# Side-chain recognition between a minibinder and a GPW/gp25 family protein

The target is a GPW/gp25 family protein from Campylobacterales, or possibly one domain of it.

Target sequence: MTLAARIIRILTTKLGERVGMPTYGSELYKLRDRALTPETRLLFTKYCKEAIERWEDVSVSSAKIKSFDAKSGKFSFLITLDDGETIEGAA

Starting sequence of the 69-residue minibinder: MSDREEFRRAFRLFMRLLGEDMREEERRSPGDDSPEAARRRALRAKIQLIDFLEQFGEDVARRRRRAAS

In silico complex, binder last:
């Protein structure tokens, strides 16, 4: 499984959802029904960095919301790692 | 809420999160007080501040374009 796929899996899994691994996943679910305010964008970045850096040996330089689909409840996002690698996805 | 009030609230949160990030980084690399480490920490904080200001400015600009339509 690629690093990008592992990162997307971490971000799309709710904390506590994976049996036996209660710290696997992210807190992004807490942001689903919130407006895209500057505060929500800051929390998105924070939650992405915490989740990714807990489970992968990488550093996240940025994590930005590209769009939010209120019907699906998913964020379209762009993650940039310190080495310049980018990951696009939805969570 | 005014753009000024929104900025103040968002900036307060930004500063809190920046502080948490710096403390977490210190826990991962404790006791590195070298000038090079200080410069790297300062640069990291500066980049985060620039990113915050740019994103906030883009949000305001987007809002103004919608209001002008």
């Amino acid at each position: 499984m690629t690093l990008a796929a592992r990162i997307i899996r971490i971000l799309t899994t709710k904390l506590g959802e994976r049996v036996g691994m209660p710290t696997y996943g992210s807190e992004l679910y807490k942001l689903r029904d919130r407006a895209l305010t500057p505060e929500t964008r800051l929390l998105f970045t924070k939650y992405c960095k915490e989740a990714i850096e807990r489970w992968e040996d990488v550093s996240v330089s940025s994590a930005k919301i590209k769009s939010f689909d209120a019907k699906s409840g998913k964020f379209s996002f762009l993650i940039t790692l310190d080495d310049g690698e980018t990951i696009e996805g939805a969570a | 809420m005014s753009d000024r009030e929104e900025f103040r609230r968002a900036f307060r949160l930004f500063m809190r999160l920046l502080g948490e990030d710096m403390r977490e980084e210190e826990r991962r690399s404790p006791g590195d007080d070298s000038p090079e480490a200080a410069r790297r920490r300062a640069l990291r904080a500066k980049i985060q501040l620039i990113d915050f200001l740019e994103q906030f400015g883009e949000d305001v600009a987007r809002r103004r374009r919608r209001a002008a339509s």

The site is largely helical. Target residues P38 and L42 offer nonpolar surface, flanked by the charged E39, R41, K46, K49, E50 and E53, while S61, S62 and K64 lie on a nearby strand. The binder faces this site with helices 1 and 2.

All structures and changes in binding described here come from calculation, not experiment. Each mutant is compared with its parent, the best design up to that point. Mutations are always in the binder, and target residues are identified as such.

## R28Y

R28Y is predicted to destabilize the complex greatly. In the parent, R28 on helix 1 forms a salt bridge with target E53. Tyrosine cannot supply the positive charge, and the mutant has no reliably modelled binding mode. Loss of the ion pair is a plausible cause, although a poorly accommodated ring could also contribute.

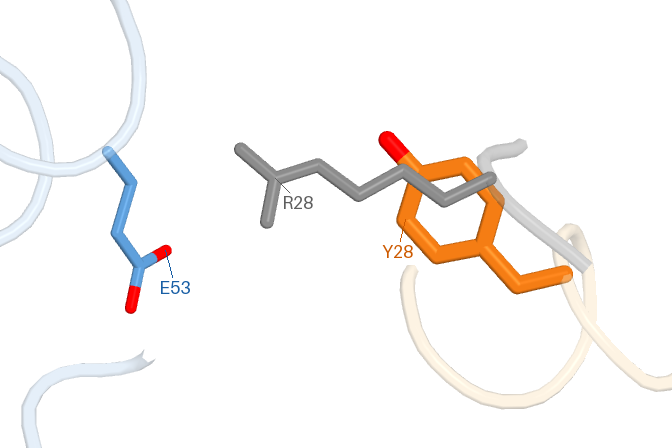
R28Y beside target E53, with the old side chain in gray, the new one in orange and the target residue in blue. Here and below, any dashes link polar atoms that lie close in one sampled model; a bond that most other predictions lack is treated as absent in the text.

## Q55A

Predicted affinity falls with Q55A. The glutamine, on helix 2, rests against target R41, which alanine scarcely reaches. Contacts also shift elsewhere: binder E6 leaves target P38 and E39, and binder I47 meets target S61. Binder D21 loses its salt bridge to target K49 and, along with binder E25, approaches the similarly charged target E53. The longer side chain may therefore help set the register of the whole interface.

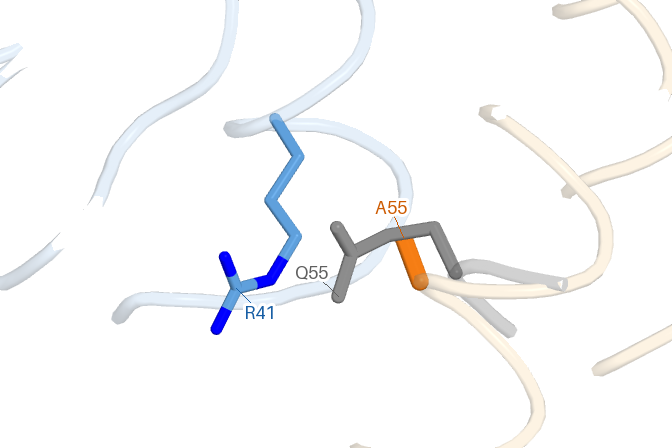
Q55A and target R41.

## F56I

F56I underperforms the parent in silico. F56, on helix 2, lies against target P38, a pairing that suits the flat face of an aromatic ring. With isoleucine, the binder's placement becomes uncertain, suggesting that hydrophobicity without the same shape and reach is insufficient.

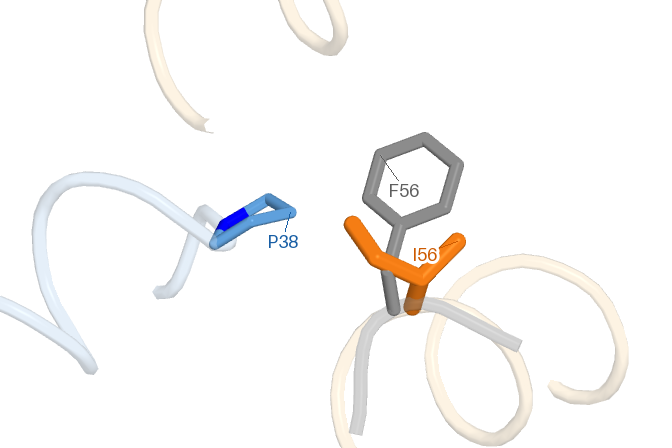
F56I and target P38.

## F56H

The calculation strongly disfavors F56H. Histidine retains a flat ring to offer target P38, but it is smaller and more polar than phenylalanine, and no dependable arrangement of the complex emerges. The position appears to need nonpolar surface as well as planarity.

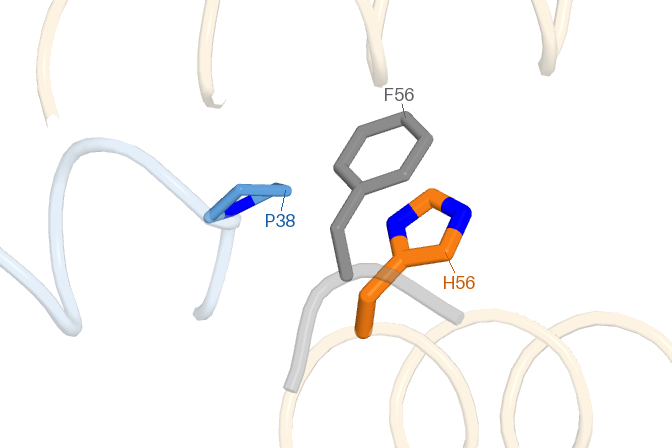
F56H beside target P38.

## L13K+D51I

With L13K+D51I, predicted affinity falls sharply. In the parent, L13 on helix 1 sits against target E39 and L42, while D51 on helix 2 only grazes target K64. The mutations put a charge into a packing position and remove an acid near a lysine. Either could explain why the mutant is not placed with confidence.

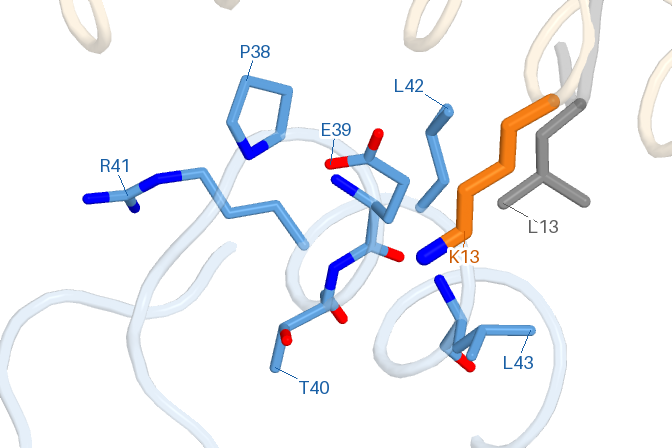
L13K, with the mutant laid onto the parent's pose, among target P38, E39, T40, R41, L42 and L43.

## L17E

L17E is predicted to destabilize the complex severely. L17, on helix 1, contacts target L42 and K46. Glutamate could in principle pair with that lysine, but the calculation finds no convincing bound geometry. The cost of drawing a carboxylate out of water beside a leucine probably outweighs any attraction.

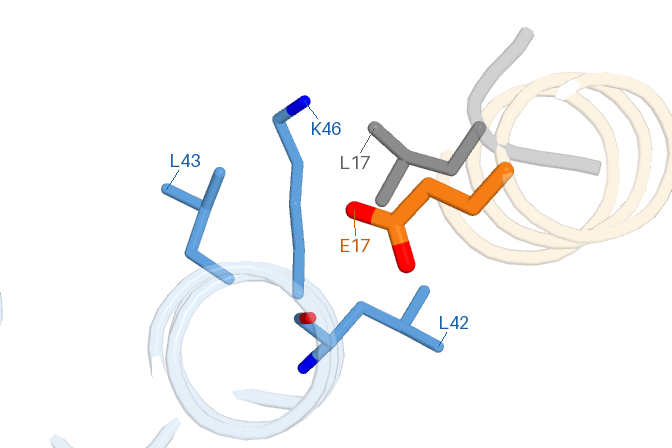
L17E with target L42, L43 and K46.

## L17Q

L17Q underperforms by a wide margin in silico. Glutamine brings a neutral amide to the position facing target L42 and K46, yet the binding mode is again unresolved. Negative charge thus seems not to be the whole problem, since both substitutes lack leucine's branched hydrocarbon tip.

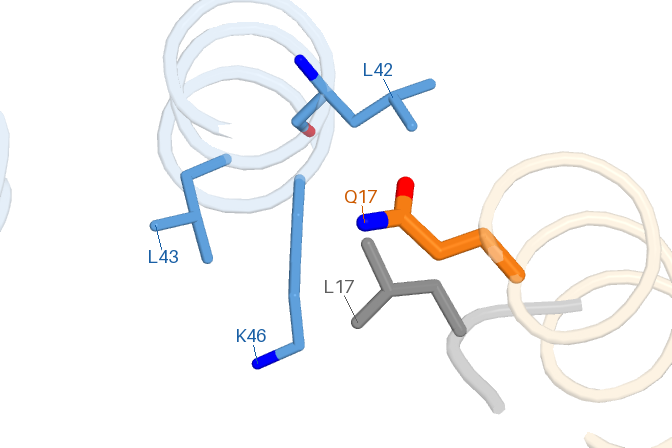
L17Q with target L42, L43 and K46.

## L17A+D59E

The pair L17A+D59E is heavily disfavored by the calculation. Alanine removes most of the side chain that meets target L42 and K46, while glutamate lengthens the helix 2 acid that pairs with target R41. The new contacts cannot be assigned reliably. Lost packing would fit the other results at position 17, but D59E may share responsibility.

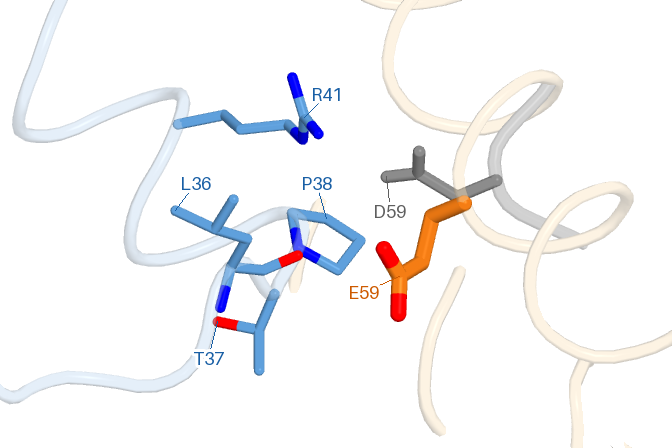
D59E near target L36, T37, P38 and R41.

## E20K+Q55R

Predicted affinity drops steeply for E20K+Q55R. In the parent, E20 on helix 1 lightly touches target K46, and binder Q55 lies against target R41. Each mutation introduces a positive charge near another, so repulsion is a reasonable inference. The mutant gives no trustworthy structure, however, and the two effects cannot be separated.

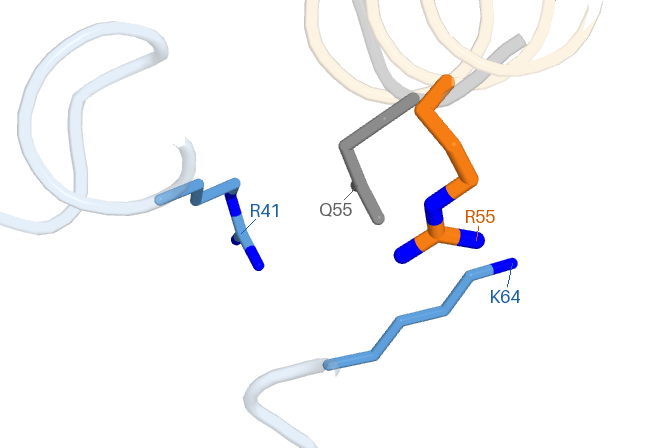
Q55R, with the mutant superimposed on the parent's pose, beside target R41 and K64.

## E6K+L13K

E6K+L13K performs far below the parent in silico. E6, on helix 1, touches target P38 and lies near the similarly charged target E39, while binder L13 covers target E39 and L42. Lysines might seem suited to that acid, but the docking becomes uncertain. L13K has now appeared in two disfavored pairs, which casts suspicion on it without isolating it.

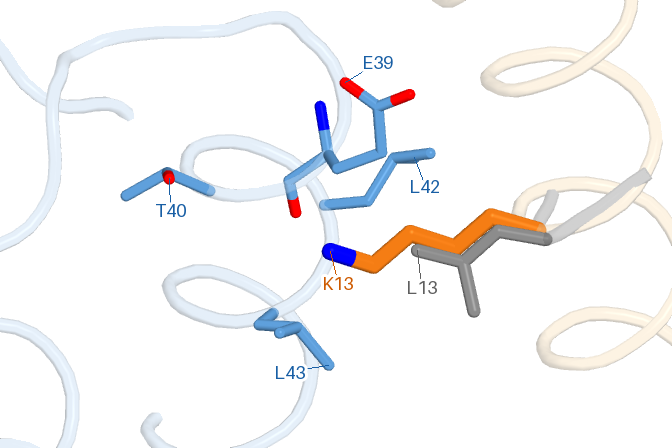
L13K, with the mutant laid onto the parent's pose, near target E39, T40, L42 and L43.

## Q55W

A large predicted destabilization follows Q55W. Glutamine's contact with target R41 gives way to a poorly defined complex. Tryptophan can stack on arginine, but its rigid bulk may not fit here. Together with Q55A, this suggests a preference for a flexible side chain of intermediate size.

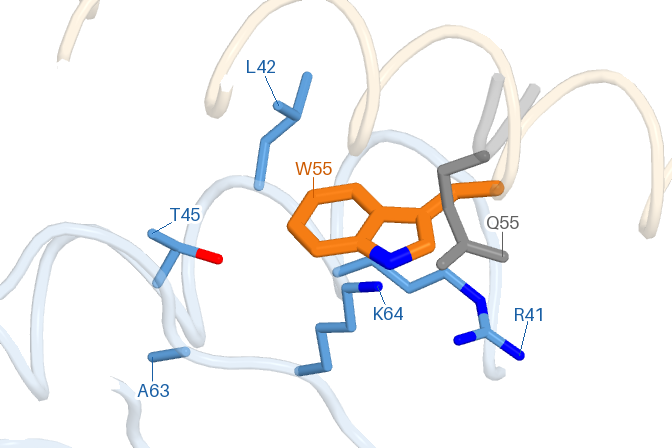
Q55W among target R41, L42, T45, A63 and K64.

## F56Y

F56Y is strongly disfavored by the calculation. Only a hydroxyl is added to the ring that meets target P38, yet the binder no longer has a clear placement. That group may crowd the contact or be costly to desolvate. Neither isoleucine, histidine nor tyrosine reproduces phenylalanine's combination of shape and low polarity.

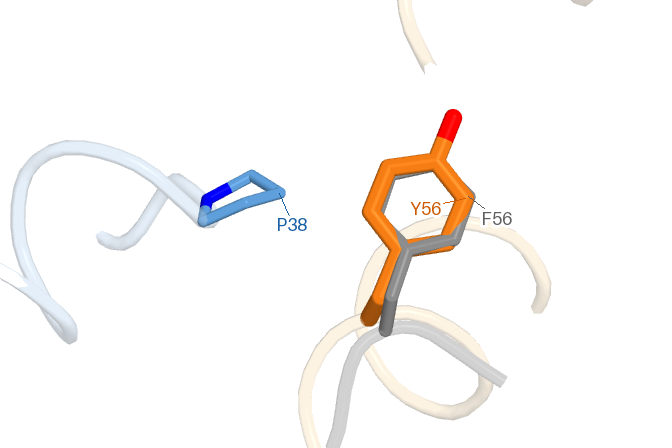
F56Y beside target P38.

## I47T

I47T is predicted to stabilize the complex, and this mutant becomes the parent. I47, on helix 2, has no persistent target contact, whereas threonine just brushes target S61. Elsewhere, binder E54 gains a salt bridge to target K64, and binder E6 is no longer close to target E39. A smaller, polar residue may let the helix settle more comfortably beside the strand, making the benefit partly indirect.

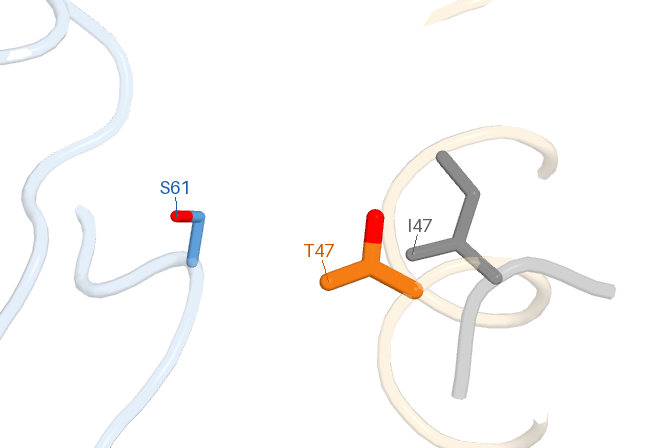
I47T and target S61.

## L13R+F52Y

Adding L13R+F52Y to the I47T parent makes predicted affinity fall sharply. L13 on helix 1 and F52 on helix 2 both close around target L42. Each replacement adds polarity to this nonpolar cluster, a likely reason that no well-defined complex results, although neither mutation is tested alone.

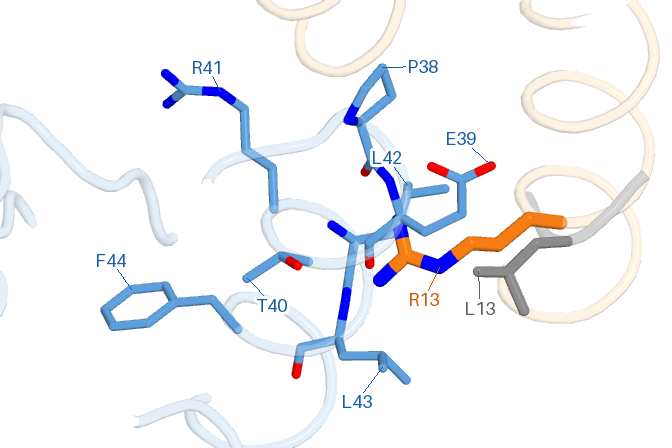
L13R, with the mutant overlaid on the parent's pose, among target P38, E39, T40, R41, L42, L43 and F44.

## D59L

The calculation disfavors D59L. Aspartate lies against target R41 and forms a salt bridge with it. Leucine instead contacts target P38, and binder Q55 also loses its packing against target R41. The new nonpolar contact apparently fails to repay what is lost at the arginine.

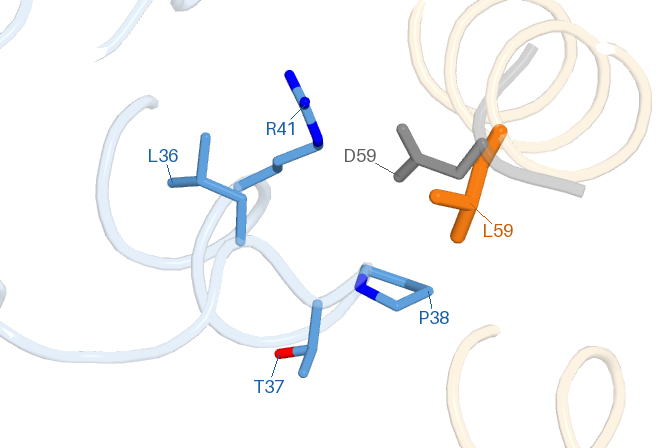
D59L with target L36, T37, P38 and R41.

## I50T

I50T outperforms the parent in silico and is carried forward with I47T. Neither isoleucine nor threonine at this helix 2 position touches the target consistently, so the contacts do not explain the gain.

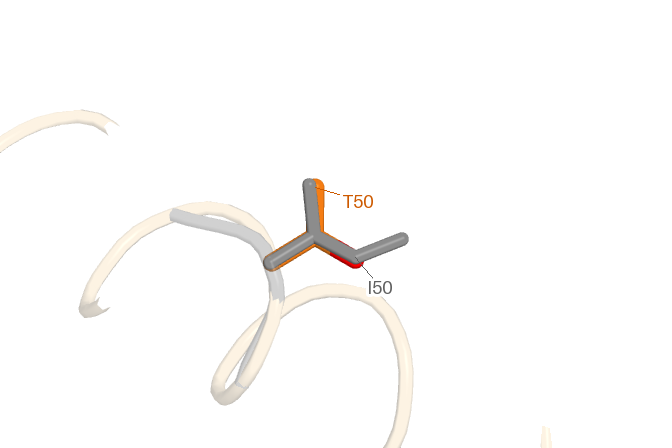
I50T, with no target residue near enough to be drawn.

## E6K+E26R

Predicted affinity rises with E6K+E26R, and both helix 1 mutations join the parent. Binder E6 rests on target P38, whereas K6 has no lasting target contact, and position 26 has none before or after. Replacing two acids with bases could improve longer-range electrostatics, but direct contacts offer no explanation, and neither mutation can be credited alone. The result does show that K6 is tolerated in this background, adding to the suspicion on L13K.

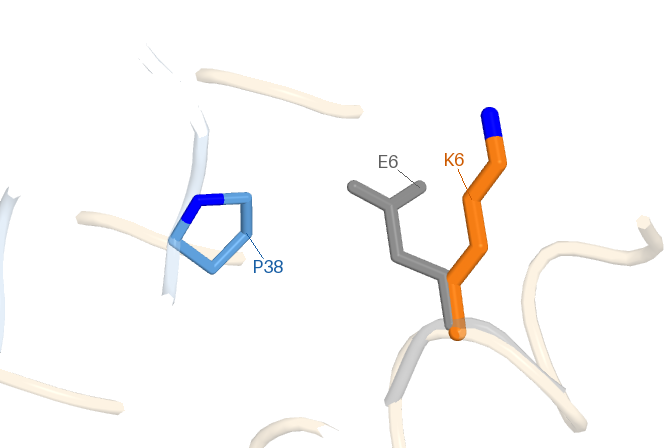
E6K and target P38.

## K6E+D59E

K6E+D59E is predicted to destabilize the complex greatly, so the parent is retained. The restored E6 touches target P38 again but also lies near the negative charge of target E39. Binder E59 gives up aspartate's salt bridge to target R41 and only skims target L36. Binder Q55 loses its packing on target R41, and binder E20 loses a salt bridge to target K46. Both charge repulsion and an overlong acid may contribute.

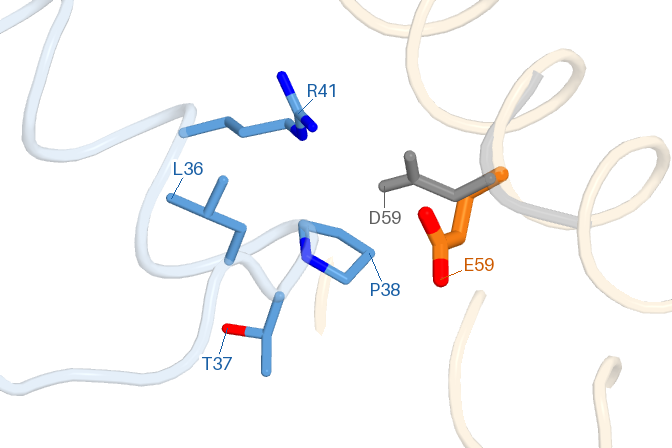
D59E beside target L36, T37, P38 and R41.

## The resulting design: E6K+E26R+I47T+I50T

The best design carries E6K+E26R+I47T+I50T. It far outperforms the starting design in silico, and its interface is modelled with confidence.

Final sequence: MSDREKFRRAFRLFMRLLGEDMREERRRSPGDDSPEAARRRALRAKTQLTDFLEQFGEDVARRRRRAAS

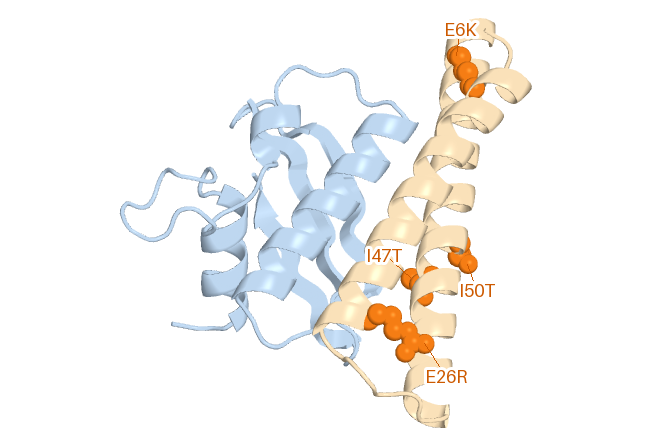
The whole final complex, with the target in pale blue, the binder in pale orange and the side chains that differ from the start as orange spheres.

## What this target wants from a binder

The predictions favor a closely fitted nonpolar center. Binder L13, F14, L17 and F52 surround target L42, while binder A10 and F56 cover target P38. Single mutations support leucine at 17 and phenylalanine at 56. The case for nonpolar residues at 13 and 52 rests on contacts and double mutants, and positions 10 and 14 are untested.

Around this center, the favored design pairs binder R9 with target E39, E20 with target K46, R44 with target E53, D51 with target K64 and D59 with target R41. Binder D51 also hydrogen-bonds to target S62. The calculation prefers to keep arginine at 28, against target E53, and glutamine at 55, against target R41 and K64. Complementarity is incomplete, as some like charges remain close, including binder R62 and target R41.

The predicted gains arise outside the center, from threonines at 47 and 50 and from K6 and R26 taken together. The changes to avoid, by these predictions, are added polarity or charge against target L42, a reshaped ring against target P38, a much smaller or larger residue at binder position 55, and loss of the short acid that pairs with target R41.